# Antibody variants against a DUF3343 protein

The target is a DUF3343 domain-containing protein from Eubacteriales.

Target sequence: MSECYLSLVSLTYAYKAKESLRRRGISCRIVYTPEHLHTRGCGYSVAVQGDCERAARVLRQDGIKILN

Starting antibody Fv, with heavy (H:) and light (L:) chains each numbered sequentially: VH: QVQLVQSGAEVKKPGASVKVSCKASGYTFTKYPMEWVRQAPRQGLEWMGEISPLRGTTRLNQKFKDRVTMTRDTSTSTVYMELSSLRSEDTAVYYCARFEHGSGFDYWGQGTLVTVSS VL: DIVMTQTPLSLSVTPGQPASISCRSSQSLVDSLGYTFTYWYLHKPGQPPQLLIYDVSIRFSGVPDRFSGSGSGTDFTLKISRVEAEDVGVYYCMQSLNRLYTFGGGTKVEIK

Predicted complex (target, then binder):
């Protein structure tokens, strides 16, 4: 199963993102952003297994900005 | 499967230094902070500090700030903790542990006993 | 530093009986977003510590459901609904507020 990375503006927002996803039954891990993603944030991402589009939609619905 | 494998036990004299290694496998080394935690005999767990394998930067517990150096080698997926000016109170088992933000110290090394005696 | 105080210091339990361990912090662990992050670890004899519970109440992968965590603010509890021989060891709570990690002093659980 592949991982996708949703980059956040800060570690605080990475924790917020993890909780938002957890409440919708989506597990993830907070990781340092992989080098190839070149984001402007603090270098933190949530790594999601499987349905990346659903995870991204959940975060956007909760007002959490995704940098990539 | 995630594994953290530490260097072997060490016996040191007061005033010397010790360098403990921790080799990671089973995950992408640069994705997670690595922590060092120690336990003196009949004592609890004590966090010493953290290194970012990606950047090589550290955050150290104030208690150890002047005596501890943490480094890493990304080509071997290994972190190192060096404790200098050893005292008998530094006799402990030293653990490396991976930290995942939001879930804690999820994988631990087997521990390295450091004995400081004259 | 945030001090984590565990009670009791030791606990002798008949197999199959419940156990309860308390952890109290010297200040509120609620962060600026209203979240609380506390953790429970088990240090079994001859093994490294292992993560049991994170985020107050969430079991780590592979942890049996007889372990449960609860609490808020300054008061946190780990419960074992039916203690088994494999549960012996020292239990530690931990907090991560402001990324300065401090552990409780430990609670030794034994079978009597």

All structures and binding outcomes here are computed predictions, not measurements.

## CDR-H3 and CDR-L1

Q: Is my colleague right that the H:E100D variant binds more poorly than the starting design?

A: Yes, its predicted binding is weaker. H:Glu100 in CDR-H3 forms a salt bridge with the target's Lys18, rests against its Arg29 and hydrogen-bonds to its Ile30 backbone. With aspartate, no reliable complex emerges. The charge is the same but the side chain is one carbon shorter, so reach probably matters. Glutamate stays.

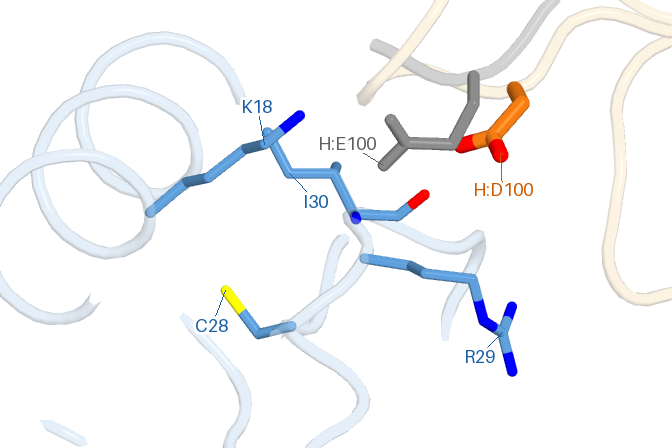
H:E100D near target Lys18, Arg29 and Ile30, with the old side chain gray, the new one orange and target residues blue. Only one of the repeated predictions is pictured each time, with dashes for its possible hydrogen bonds; only those that persist from model to model count as bonds in the text.

Q: May I ask whether the L:L33N variant binds less or more avidly than the starting design?

A: More avidly, according to the prediction. L:Leu33 in CDR-L1 lies against Thr12 on a target helix, whereas asparagine hydrogen-bonds to it. A polar amide plausibly suits this hydroxyl-bearing neighbour better, though backbone hydrogen bonds from CDR-H3 also rearrange. The replacement is carried forward.

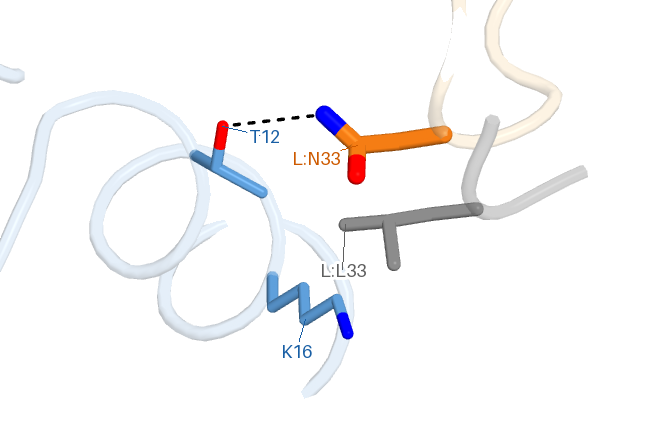
L:L33N beside target Thr12 and Lys16.

Q: What's the verdict on H:D106F?

A: Unfavourable, with far weaker predicted binding. H:Asp106 in CDR-H3 pairs with the target's Arg29 in the starting design, although it has no consistent contact in the best design so far. Phenylalanine leaves the binding mode uncertain, perhaps by removing a useful charge or distorting the base of the loop. Aspartate stays.

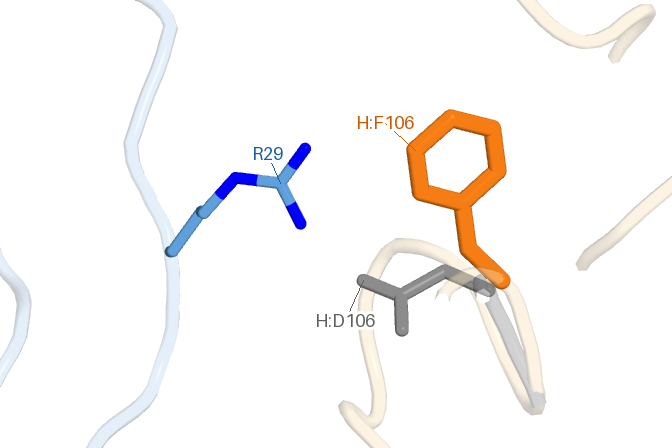
H:D106F overlaid on the earlier design's pose, near target Arg29.

## CDR-H2 and CDR-H1 along the target's strand

Q: Is it true, as my colleague thinks, that H:S52W binds more poorly than the best design so far?

A: Yes, far more poorly in the prediction. The small H:Ser52 in CDR-H2 sits against the target's Tyr32. With tryptophan the antibody cannot be placed reliably, which suggests there is no room for a double ring. The replacement is dropped.

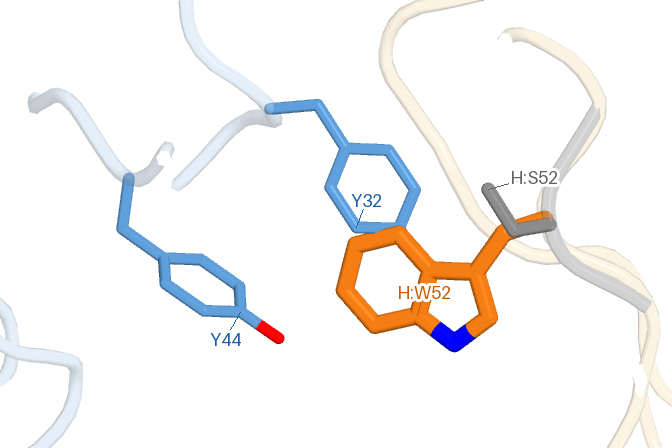
H:S52W overlaid on the earlier pose, with target Tyr32 and Tyr44.

Q: Could you tell me whether H:K31H binds less or more avidly than the best design so far?

A: Much more avidly, as modelled. H:Lys31 in CDR-H1 lies against the target's Tyr5 and Val31 and makes a backbone-to-backbone hydrogen bond with its Tyr32. Histidine keeps these contacts but loses a salt bridge to target Glu3 and a hydrogen bond to Tyr5. The contacts alone do not explain the gain, though a long, flexible lysine may be costly to hold in place. Histidine is carried forward.

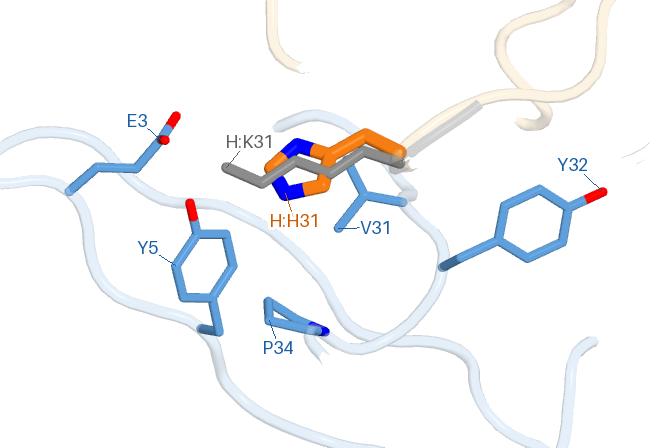
H:K31H among target Glu3, Tyr5, Val31 and Tyr32.

## The helix side and the strand side

Q: What's the verdict on L:I58R?

A: Neutral: predicted binding is about unchanged. L:Ile58 in CDR-L2 touches Arg22 on the target's helix. Arginine keeps that contact and adds a salt bridge to target Glu19, but brings its positive charge close to Arg22. Attraction and repulsion may cancel, and the replacement is not kept.

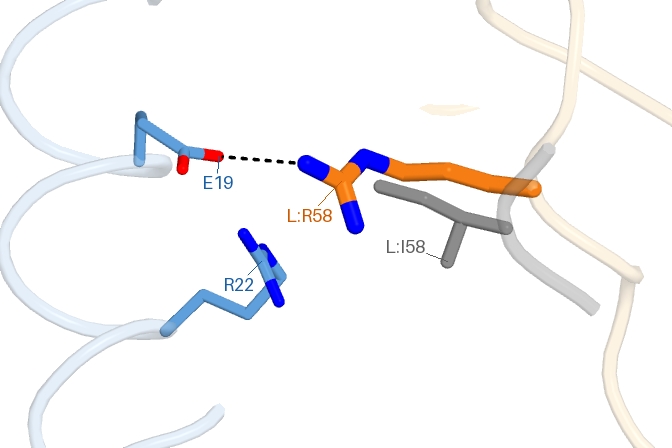
L:I58R beside target Glu19 and Arg22.

Q: My colleague thinks L:D31H binds more poorly than the best design so far. Do you agree?

A: No, it is predicted to bind more strongly. L:Asp31 in CDR-L1 has no lasting target contact, and histidine only grazes the target's Thr12, so the benefit may be indirect. L:Asn33 now settles against target Thr12 and Tyr15, and the H:Gly102 backbone switches its hydrogen bond from target Lys18 to Tyr15. Meanwhile, H:Glu100 loses its bond to target Ile30. Histidine is kept.

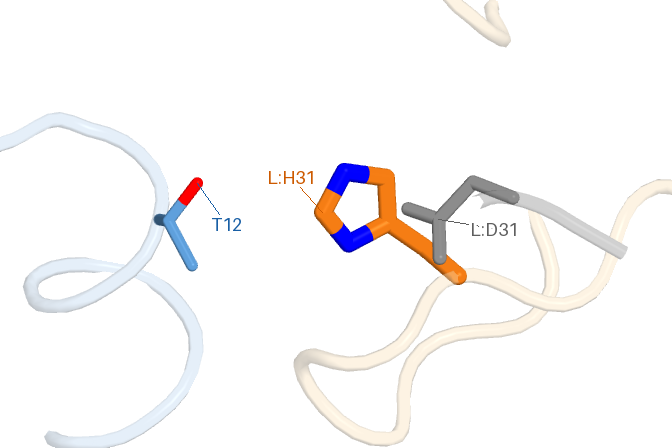
L:D31H near target Thr12.

Q: May I ask whether a variant combining H:H31Y, H:S52D, L:F37Y and L:I58L binds less or more avidly than the best design so far?

A: More avidly, by prediction. H:Tyr31 keeps histidine's contacts, adds a hydrogen bond to the target's Tyr5 and reaches its Pro34. H:Asp52 rests on target Tyr32 as serine does, although H:Leu54 loses touch with that ring. L:Tyr37 in CDR-L1 preserves the aromatic contact with target Tyr15, and L:Leu58 sits against target Arg22, which isoleucine by now only brushes. All four are carried forward, and none can be credited alone.

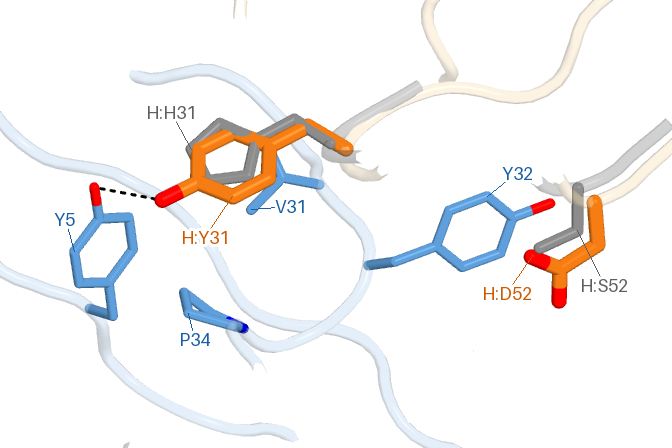
H:H31Y and H:S52D with target Tyr5, Val31, Tyr32 and Pro34.

## Around CDR-H3 and CDR-H1

Q: What's the verdict on H:E100R?

A: Unfavourable, with much weaker computed binding. H:Glu100 now forms salt bridges with both Lys18 and Arg29 of the target. Arginine gives no dependable complex, probably because it puts a positive charge between two others. Glutamate stays.

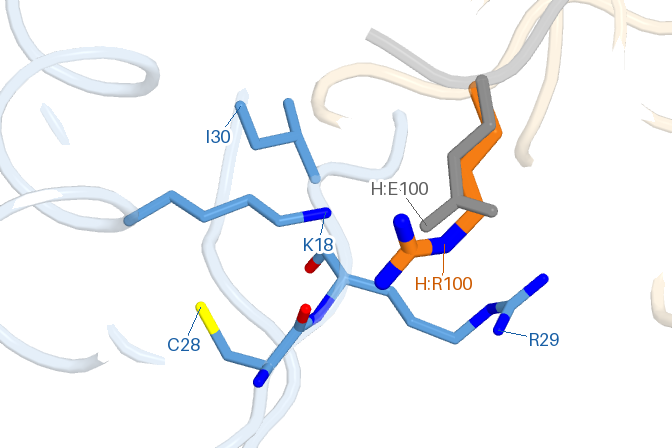
H:E100R overlaid on the earlier pose, with target Lys18, Arg29 and Ile30.

Q: Is my colleague right that H:Y31R, H:E100D, L:D55E and L:S96Q together bind more poorly than the best design so far?

A: Yes, predicted binding is far weaker. Beforehand, H:Tyr31 and H:Glu100 are both closely engaged, L:Asp55 in CDR-L2 lies near the like-charged target Glu19, and L:Ser96 in CDR-L3 has no stable contact. The variant's placement is too uncertain to show new contacts. H:E100D is a suspect because it also fares worse alone, but the others may contribute. None is kept.

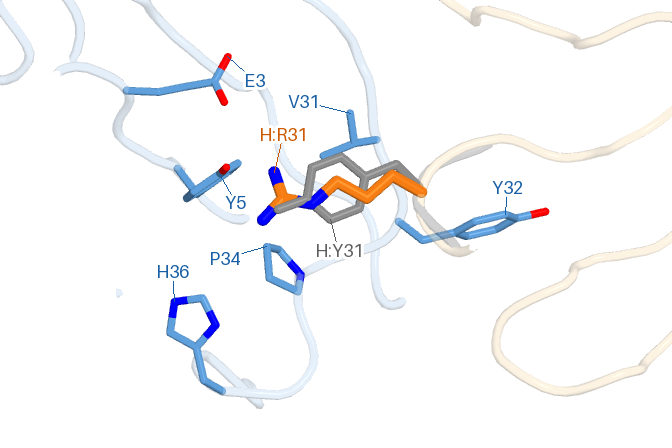
H:Y31R overlaid on the earlier pose, with target Glu3, Tyr5, Val31, Tyr32 and Pro34.

Q: Would you tell me whether H:Y32R binds less or more avidly than the best design so far?

A: Far less avidly, as computed. H:Tyr32 in CDR-H1 hydrogen-bonds to the target's Arg29 and leans on its Val31. With arginine, no convincing arrangement appears. Losing the ring and placing a positive charge near Arg29 are both plausible causes, and tyrosine stays.

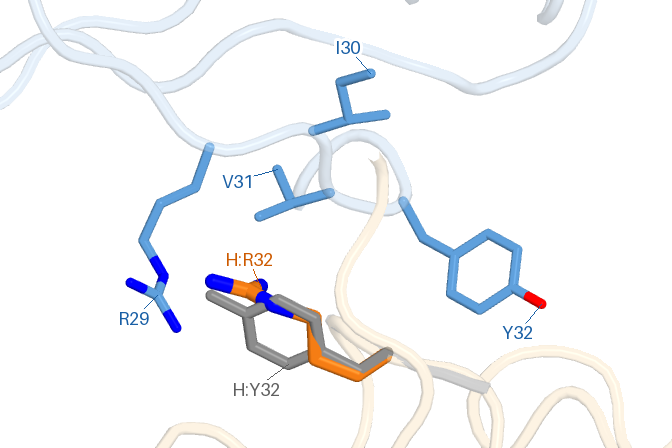
H:Y32R overlaid on the earlier pose, along target Arg29 to Tyr32.

Q: What's the verdict on H:P33L?

A: Unfavourable: modelled binding falls sharply. H:Pro33 in CDR-H1 lies against the ring of the target's Tyr32, while the leucine variant has no well-defined position on the target. Proline is compact and restricts the backbone, so it may both fit this spot and shape the loop. It stays.

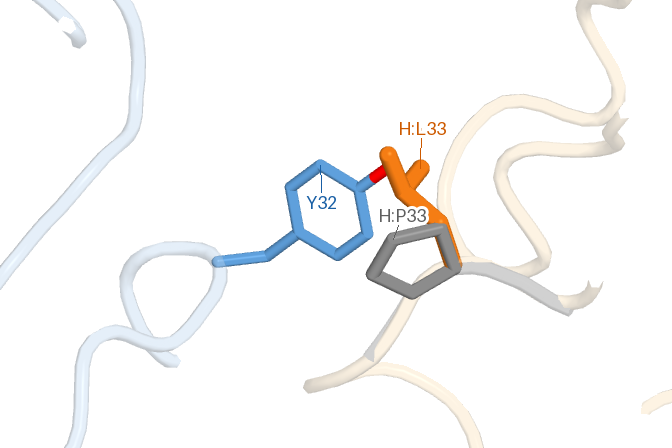
H:P33L overlaid on the earlier pose, beside target Tyr32.

Q: My colleague expects H:T30W, H:Y31W, H:F99D and L:D55K together to bind more poorly than the best design so far. What is your opinion?

A: The prediction agrees, by a large margin. H:Thr30 in CDR-H1 only skims the target's Tyr32, as H:Phe99 in CDR-H3 does its Tyr15. H:Tyr31 is well engaged, and L:Asp55 sits near target Glu19. The variant yields no trustworthy complex. Adjacent tryptophans may crowd the strand, or H:Asp99 may unsettle its loop, but the effects cannot be separated. All four are dropped.

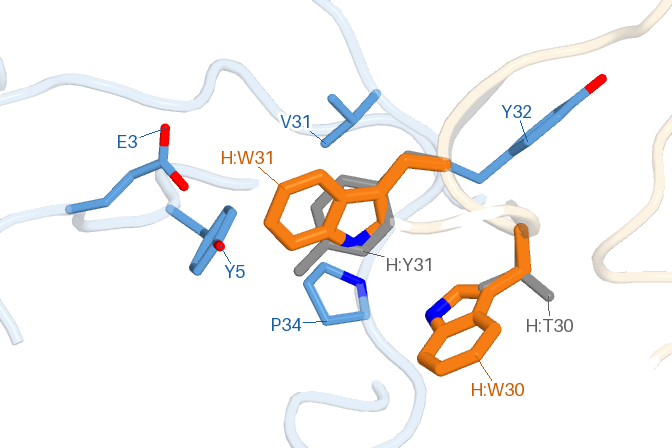
H:Y31W and H:T30W overlaid on the earlier pose, with target Tyr5, Val31, Tyr32 and Pro34.

Q: May I ask whether H:Y31D binds less or more avidly than the best design so far?

A: Much less avidly, in the prediction. Aspartate removes the ring that meets the target's Tyr5, Val31 and Pro34, and the binding mode becomes uncertain. Its negative charge may be repelled by target Glu3, lysine's partner in the starting design. Tyrosine stays.

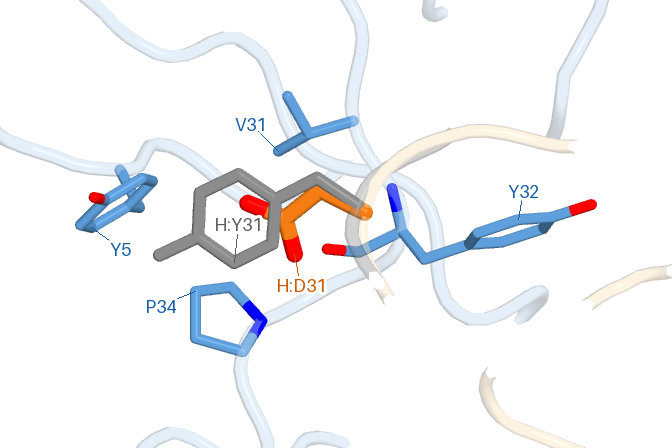
H:Y31D overlaid on the earlier pose, with target Tyr5, Val31, Tyr32 and Pro34.

## Around the target's Tyr15, Leu11 and Tyr5

Q: What's the verdict on L:Y37I?

A: Unfavourable, with far weaker binding expected. Both side chains touch the target's Tyr15, but branched isoleucine probably cannot match a flat ring there. Nearby, L:Asn33 loses its hydrogen bond to the target's Thr12 backbone and its contact with Lys16. L:Tyr35 now reaches that lysine and H:Glu100 regains its bond to target Ile30, apparently without compensating. Tyrosine stays.

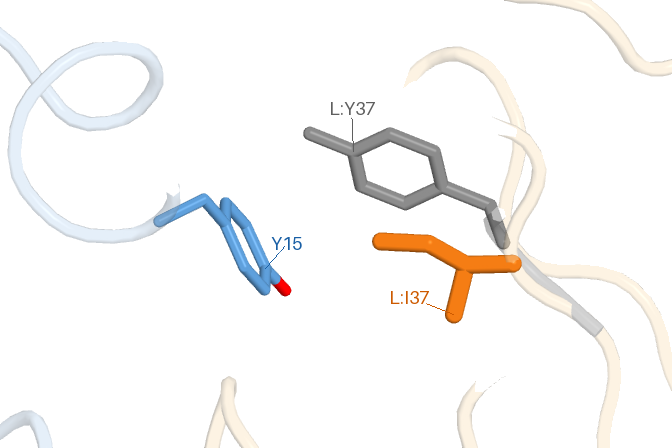
L:Y37I beside target Tyr15.

Q: Is it true, as my colleague thinks, that L:R99K binds more poorly than the best design so far?

A: No, predicted binding is comparable. L:Arg99 in CDR-L3 rests against the target's Leu11, while lysine keeps the charge without any persistent contact. That contact therefore seems to add little. The replacement is not adopted.

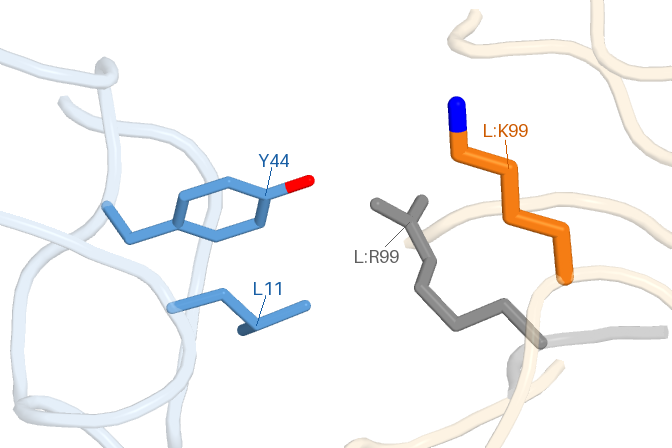
L:R99K near target Leu11 and Tyr44.

Q: Could you say whether H:Y31S binds less or more avidly than the best design so far?

A: About equally avidly, as modelled. Serine gives up the contacts with target Tyr5 and Pro34, but still touches Val31 and keeps the backbone hydrogen bond to target Tyr32. The ring thus seems dispensable, which points to charge as aspartate's problem here. With no clear gain, tyrosine stays.

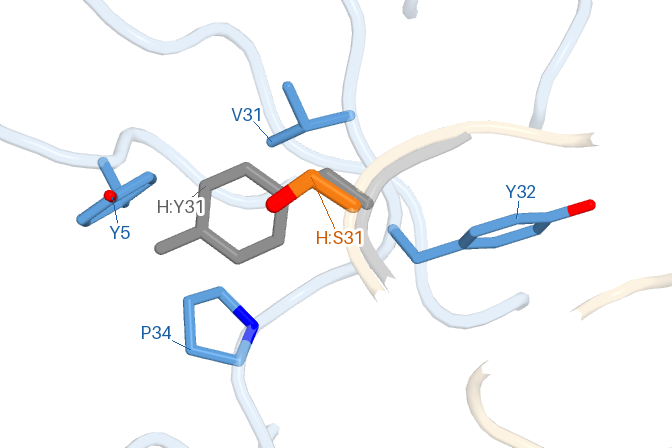
H:Y31S with target Tyr5, Val31, Tyr32 and Pro34.

## The whole interface

The best design overall carries H:K31Y, H:S52D, L:D31H, L:L33N, L:F37Y and L:I58L. It is predicted to bind far better than the starting design, with a confidently modelled interface.

Its sequence: VH: QVQLVQSGAEVKKPGASVKVSCKASGYTFTYYPMEWVRQAPRQGLEWMGEIDPLRGTTRLNQKFKDRVTMTRDTSTSTVYMELSSLRSEDTAVYYCARFEHGSGFDYWGQGTLVTVSS VL: DIVMTQTPLSLSVTPGQPASISCRSSQSLVHSNGYTYTYWYLHKPGQPPQLLIYDVSLRFSGVPDRFSGSGSGTDFTLKISRVEAEDVGVYYCMQSLNRLYTFGGGTKVEIK

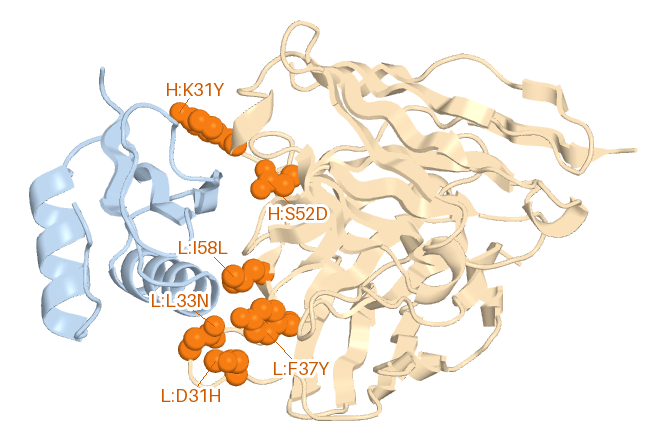
The final complex, with the target pale blue, the binder pale orange and side chains that differ from the start as orange spheres.

The predictions favour an acid long enough to reach the target's Lys18 and Arg29, supplied by H:Glu100 with H:Asp106 in support. Along the target's Val31 and Tyr32, they favour H:Tyr32, H:Pro33 and a small residue at H:52. They also favour an uncharged side chain at H:31, where the backbone bond to the strand appears to matter more than a ring.

Against the helix, the predictions prefer a polar asparagine at L:33 for target Thr12, histidine over aspartate at L:31, and an aromatic ring at L:37 for target Tyr15. L:58 and L:99 appear more tolerant. The predictions argue against shortening or reversing the charge of H:Glu100, arginine at H:32, an acid at H:31, large rings at H:52 or H:106, and giving up the ring at L:37.